Scientist: The target is a bacterial DUF4160 domain-containing protein: MPTVLRVGPYRFFFYAGDYDEPPHIHVERESRTAKLWHDPVRLERSGGFSRAETQKIGRLVEQHKASLLRSWDEFFND

The starting antibody Fv, numbered sequentially along its heavy (H:) and light (L:) chains, is: VH: EVQLEQSGAELMKPGASVKISCKATGYSVTKRLTEWIKQRPGHSLEWIGEIYAYTGSIYYNEKVKGKVTFTADASSNTAYMQLSSLTSEDSAVYYCARLGIRGDYWGQGTTLTVSS VL: DIELTQSPATLSVTPGDSVSLSCRASQSIKNFLHWYQQKSHESPRLLIKYASTLASGIPSRFSGSGSGTDFTLSINSVETEDFGVYFCQQLYMNTLTFGGGTKLDIK

Predicted structure:
Amino acid sequence: MPTVLRVGPYRFFFYAGDYDEPPHIHVERESRTAKLWHDPVRLERSGGFSRAETQKIGRLVEQHKASLLRSWDEFFND
Amino acid sequence: EVQLEQSGAELMKPGASVKISCKATGYSVTKRLTEWIKQRPGHSLEWIGEIYAYTGSIYYNEKVKGKVTFTADASSNTAYMQLSSLTSEDSAVYYCARLGIRGDYWGQGTTLTVSS
Amino acid sequence: DIELTQSPATLSVTPGDSVSLSCRASQSIKNFLHWYQQKSHESPRLLIKYASTLASGIPSRFSGSGSGTDFTLSINSVETEDFGVYFCQQLYMNTLTFGGGTKLDIK
């Protein structure tokens, strides 16, 4: 599960088994997790994050959308 | 093997439009990011933008607003960049590229000359 | 936009010399910086990815260091094939930018 990006307390990463899915990103903070689709950016599921925190995570994903897409492309297509 | 082959040099008049092609071999161009880069003689590399046709994601450099349009065609496995309202400032070599962790793949470049 | 400032603009060296090229970002880009070499009439060639990781097929005399805003490309014992222009590129967030380049002249 390579880390793609760290911003504050959040770790952004991929699972190696996700190669057949549309581009997305997993986010964790301690024991809390979320999965978001890349385009459009939207929450797929959350484990333990509040609504306010998932909105913040969504904004971070938007700010890094192109960088995260490049990382997805590099990880699954290289 | 991965290769990017660009269309040939273009000599254009001011105000015209031109479409530069970038044909991919060894992968599906619509399922990977394609970057477009400009280089004027004696200048640095300038990022124009990128297209990920699989999701429809397109980013343009703010400096090229209204100047460029990216497209890609799955059947010909070709990405395109159209430049409009050409001026002498558009004279440059244009590259398409697929940038990656294990290695980059760059087209050979397309020289555009806009002669007033 | 994140700006990259490269220095020096030109560096003239004798083969066998060791050199360092500087790239400074206008804001933190963490380690999201690549280094490219471009020889005359050629497409750019990736040397270093993510500040310090050597790209495949690149000689070990090339190395990169730094994070945040200050980055260095080092060439230990320059060889004649190293002549060309070196660019840094940032890929942080949603845009890409390139530095102005450092020309390495071999005498």

Colleague: All the structures and binding outcomes here are computed predictions, not measurements.

Scientist: Round one substitutes R to K at position H:102, K to S at L:30 and M to R at L:93. H:R102 grazes target D78, L:K30 rests on target L5, and L:M93 lies against target Q63 and H64. Would this hurt the binder's grip?

Colleague: No, predicted binding holds steady, so we keep the starting design. L:S30 loses target L5, while L:R93 retains H64 and a backbone hydrogen bond with S67, which may not depend on its side chain.

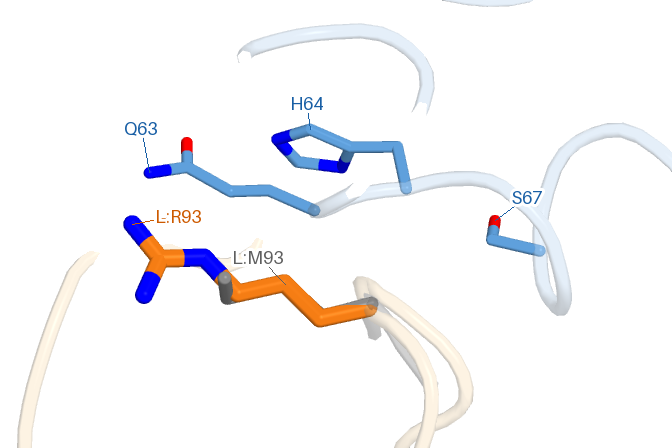
M to R at L:93 with target Q63, H64 and S67; old side chains are gray, new ones orange and target residues blue. Throughout, dashed lines are the polar contacts of just the one model drawn; the discussion ignores those that don't recur across predictions.

Scientist: Say we make Y to T at position L:92, where the ring lies against target H64. Gain, loss or no real change?

Colleague: A large predicted loss, with no reliable docking arrangement. Threonine is probably too short to replace the ring's packing.

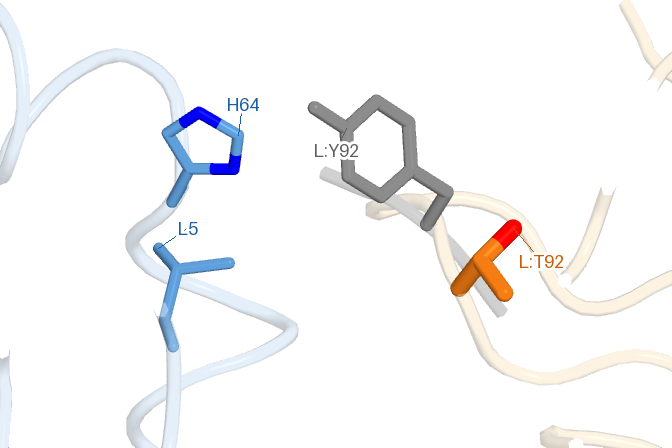
Y to T at L:92, with target L5 and H64.

Scientist: Next come R to Q at H:32, S to L at H:57 and R to Y at H:98. Both arginines pair with target D78, H:R32 also with D73, and H:S57 brushes target D39 and L69. Stronger or weaker candidate?

Colleague: Far weaker, the predictions suggest, and its placement is uncertain. Removing two positive charges facing an acidic patch is a plausible cause, though no substitution is isolated.

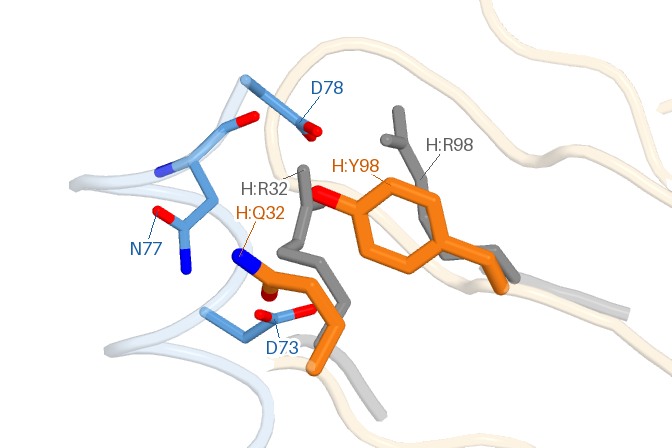
R to Q at H:32 and R to Y at H:98, overlaid on the earlier pose, with target D73, N77 and D78.

Scientist: H:L33 nestles against target L69, R70 and D73. Would L to N there bind less well than the running best?

Colleague: Yes, far less well in the prediction, which finds no convincing pose. A polar amide likely suits this nonpolar packing role poorly.

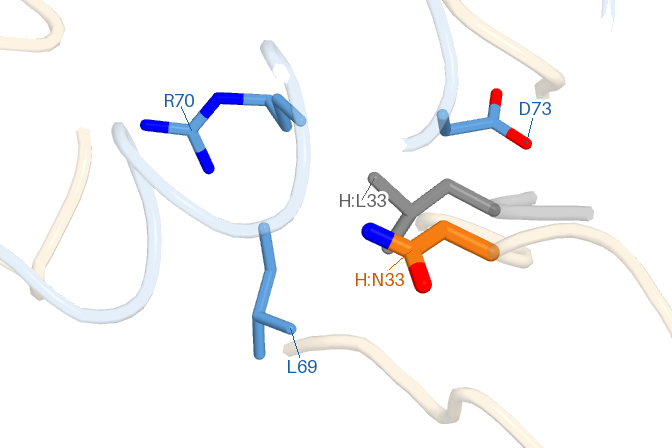
L to N at H:33, with target L69, R70 and D73.

Scientist: Is L to I at position L:96 favourable? The leucine leans on target R70.

Colleague: Yes, it is predicted to be favourable, and becomes the running best. Isoleucine still leans on R70, and L:K49 gains a salt bridge to target E74. Earlier branching may subtly adjust the fit, but the contacts don't show how.

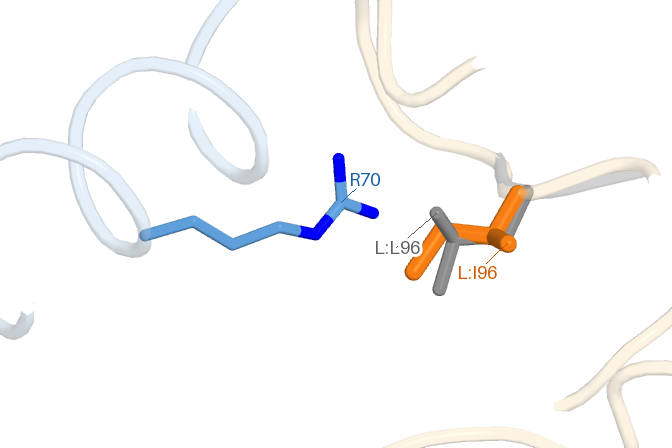
L to I at L:96, with target R70.

Scientist: L:Y50 touches and hydrogen-bonds to target E74. If Y to N there were the only difference, would binding remain the same?

Colleague: No, it is expected to decrease. Asparagine makes no lasting contact, presumably lacking the reach, and L:K30 slips off target L5.

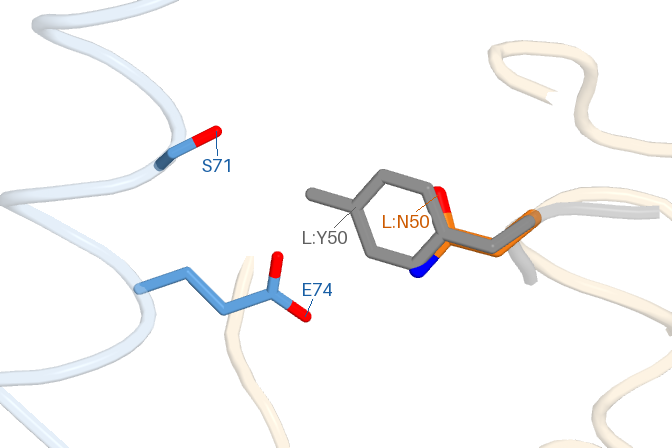
Y to N at L:50, with target S71 and E74.

Scientist: Now take L to I at H:33, K to N at L:30 and F to K at L:32. H:L33 contacts target L69, R70 and D73, and the other two rest on target L5. Would that hurt the grip?

Colleague: No, modelled binding improves, and all three carry forward. H:I33 keeps nonpolar packing on R70 and D73. L:N30 and L:K32 hydrogen-bond to the backbone of target R6 and V4, respectively, and H:Y52 gains a bond to D73. Polar partners may suit that target strand, but the credit belongs to the group.

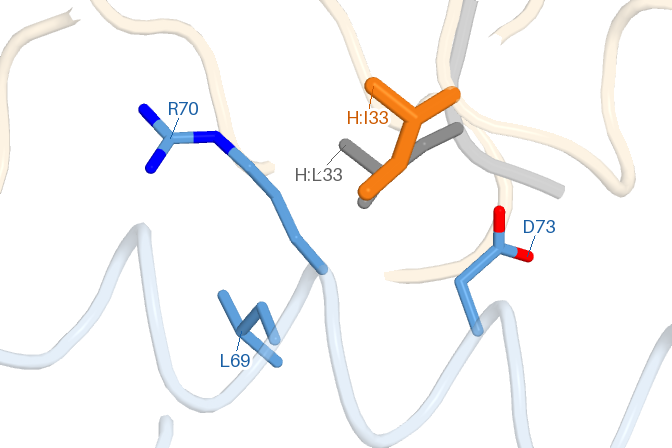
L to I at H:33, with target L69, R70 and D73.

Scientist: Say we combine E to D at H:50, T to L at H:55 and Y to S at L:92. The old residues respectively pair with target R70, touch P23, and cover L5 and H64. Gain, loss or no real change?

Colleague: A large computed loss. H:D50 keeps the salt bridge, H:L55 adds target D39 and L69, and L:S92 makes backbone hydrogen bonds. However, the ring's packing disappears and H:Y52 leaves target D73. Round two makes the missing ring a suspect.

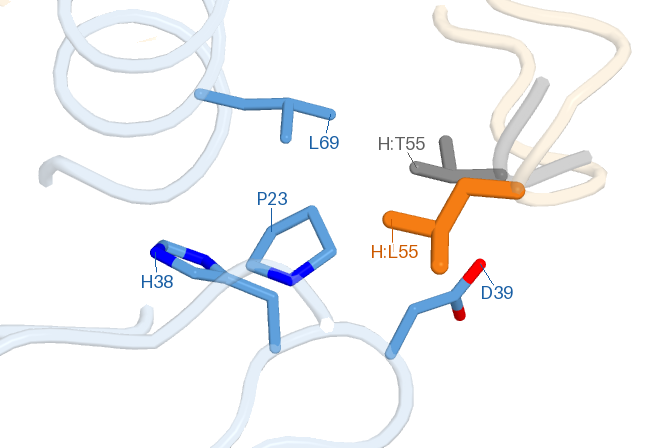
T to L at H:55, with target P23, H38, D39 and L69.

Scientist: Consider Y to M at H:52, N to D at L:30 and Y to R at L:50. These currently hydrogen-bond to target D73 and N77, the R6 backbone, and E74, respectively. Stronger or weaker?

Colleague: Much weaker, by prediction. H:M52 settles on target A66 and L69, L:D30 only skims the strand, and L:R50 forms a salt bridge with E74. That bridge apparently cannot offset the lost hydrogen bonds.

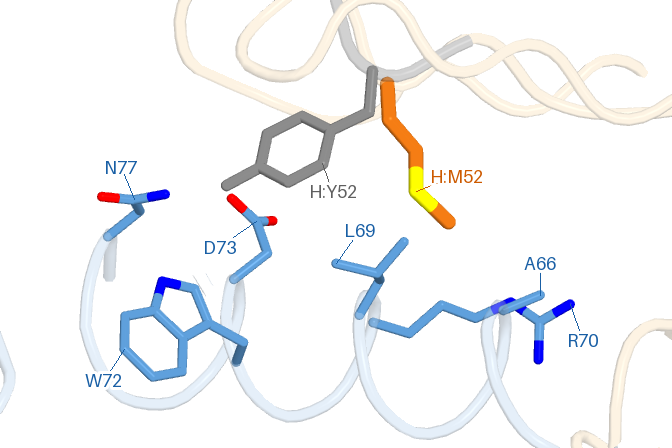
Y to M at H:52, with target A66, L69, R70, W72, D73 and N77.

Scientist: What about Y to A at H:52, G to K at H:100 and N to E at L:94? H:Y52 bonds to target D73 and N77, H:G100 grazes E74 and D78, and L:N94 bonds to the target backbone at E62, Q63, K65 and A66. Would this bind less well?

Colleague: Yes, predicted binding is far poorer, with no dependable pose. Alanine and glutamate side chains cannot donate hydrogen bonds as the originals do, and lysine may crowd the glycine's space. Any of these could be responsible.

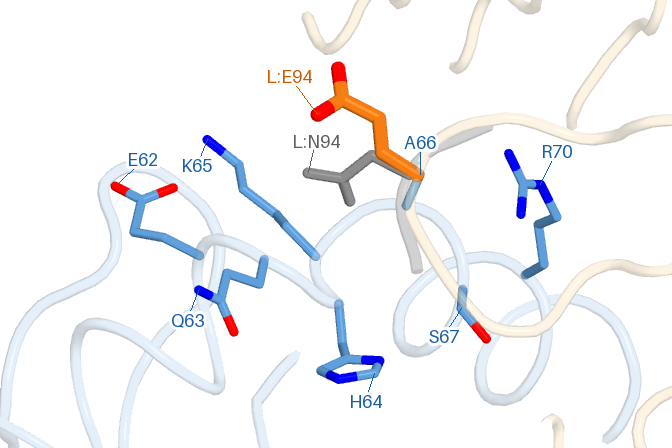
N to E at L:94, with target E62, Q63, H64, K65, A66, S67 and R70.

Scientist: Are V to A at H:29, N to S at L:30 and I to L at L:96 favourable together? H:V29 has no regular target contact, L:N30 bonds to the target R6 backbone, and L:I96 touches target R70.

Colleague: No, they are predicted to be unfavourable. H:A29 stays clear of the target and L:L96 still touches R70, but L:S30 loses its bond and H:Y52 leaves target D73. Undoing round five's substitution probably contributes.

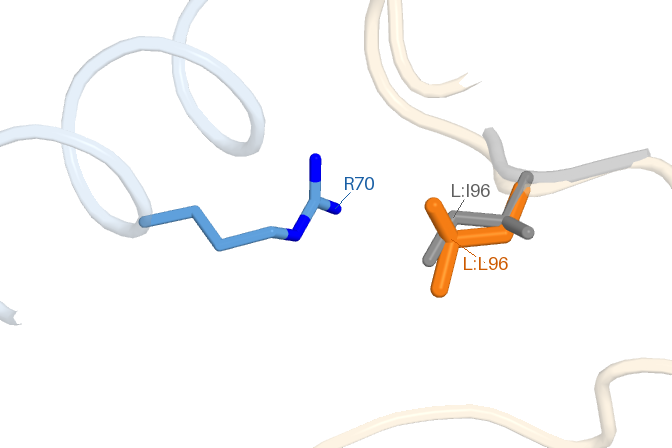
I to L at L:96, with target R70.

Scientist: The backbone of L:L91 hydrogen-bonds to target S67 and R70. With only L to D there, would binding remain the same?

Colleague: No, it is predicted to increase, giving a new running best. L:D91 keeps the S67 bond and lies against R70, whose positive charge may outweigh repulsion from nearby target E74. L:K32 gains a bond to target S71, and L:Y92 gains backbone bonds to H64 and S67, although a few other contacts go.

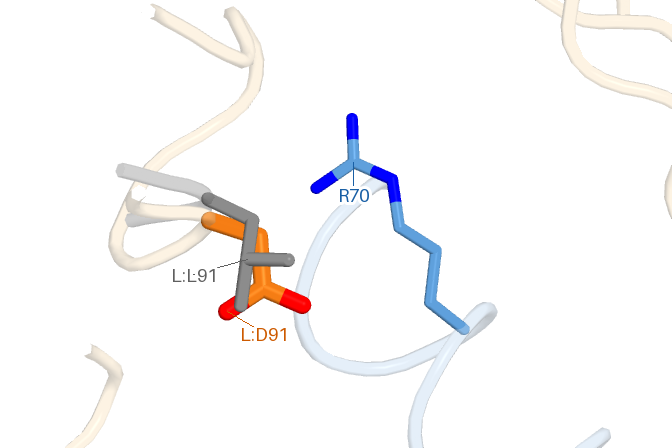
L to D at L:91, with target R70.

Scientist: H:I101 touches target E74, and its backbone bonds to D78. Would I to L there hurt the grip?

Colleague: No, modelled binding is about level, so isoleucine stays. Leucine loses the E74 packing but keeps the backbone bond, suggesting that packing matters little.

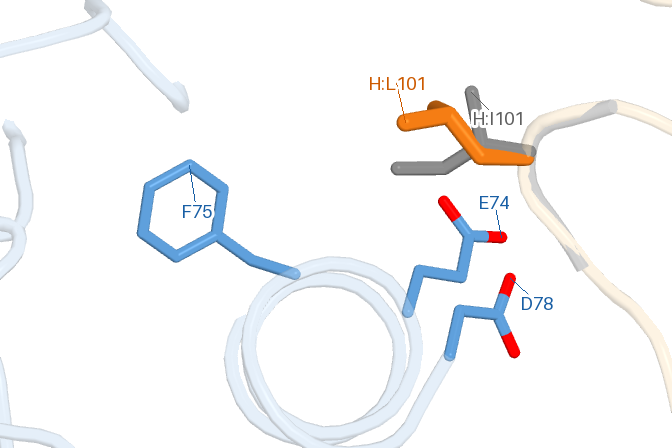
I to L at H:101, with target E74, F75 and D78.

Scientist: Say we make R to I at position H:32, which forms salt bridges with target D73 and D78 and bonds to the N77 backbone. Gain, loss or no real change?

Colleague: A large predicted loss. Isoleucine still touches D73 and N77 but makes none of those polar links, and the bridge from L:K49 to target E74 goes too. Charge pairing appears central here, consistent with round three.

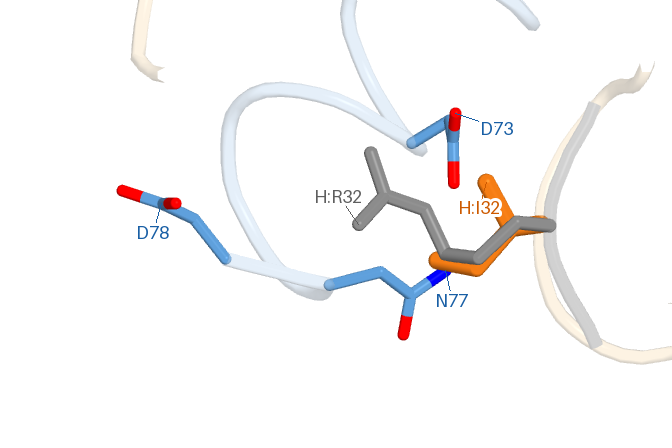
R to I at H:32, with target D73, N77 and D78.

Scientist: H:K31 just brushes target D73 and N77. Would K to S there be stronger or weaker?

Colleague: Neither; it seems equivalent in the prediction, so lysine stays. Serine brushes the same residues, suggesting this position is peripheral.

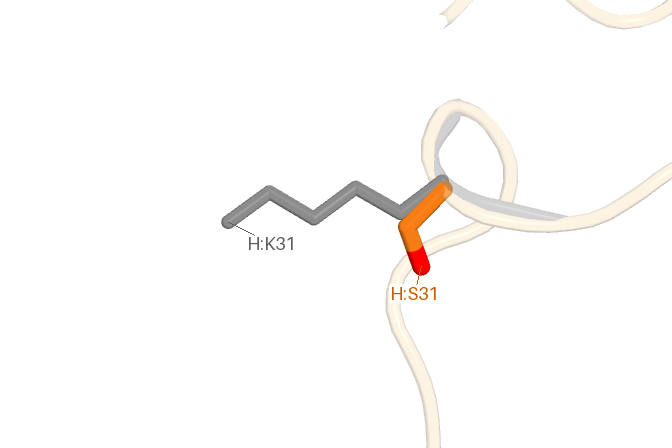
K to S at H:31, with no target residue close enough to draw.

Scientist: Which design is best overall?

Colleague: The one from round twelve, carrying H:I33, L:N30, L:K32, L:D91 and L:I96. It is predicted to bind far better than the start, with moderate confidence in its interface: VH: EVQLEQSGAELMKPGASVKISCKATGYSVTKRITEWIKQRPGHSLEWIGEIYAYTGSIYYNEKVKGKVTFTADASSNTAYMQLSSLTSEDSAVYYCARLGIRGDYWGQGTTLTVSS VL: DIELTQSPATLSVTPGDSVSLSCRASQSINNKLHWYQQKSHESPRLLIKYASTLASGIPSRFSGSGSGTDFTLSINSVETEDFGVYFCQQDYMNTITFGGGTKLDIK

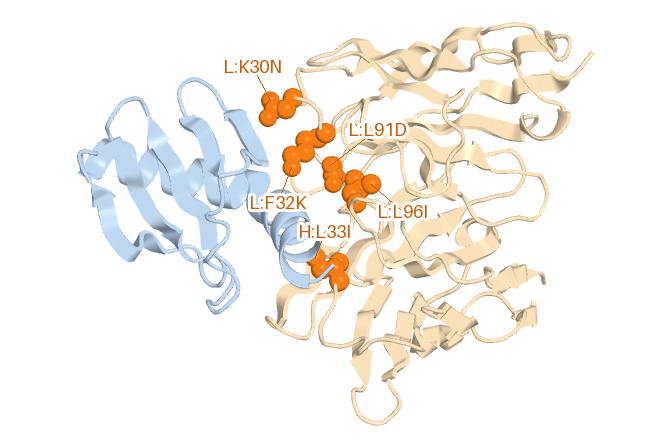
The whole final complex, with the target pale blue, the binder pale orange and side chains that differ from the start as orange spheres.

Scientist: So what does this target want from a binder?

Colleague: The predictions favor complementary charges around its helical surface. Target R70 sits among acidic H:E35, H:E50 and L:D91, with nonpolar packing from H:I33 and L:I96. Target D73 and D78 take arginine at H:32, with H:R98 also serving D78, while E74 takes L:Y50 and L:K49. L:Y92 supplies a ring against target H64.

They also favor hydrogen-bond donors at H:Y52, L:N94, L:N30 and L:K32, though these only change in combinations. H:31 and H:101 tolerate the substitutions tried. Avoid removing the charge at H:32, putting a polar residue at H:33, or shrinking the tyrosines at L:50 and L:92.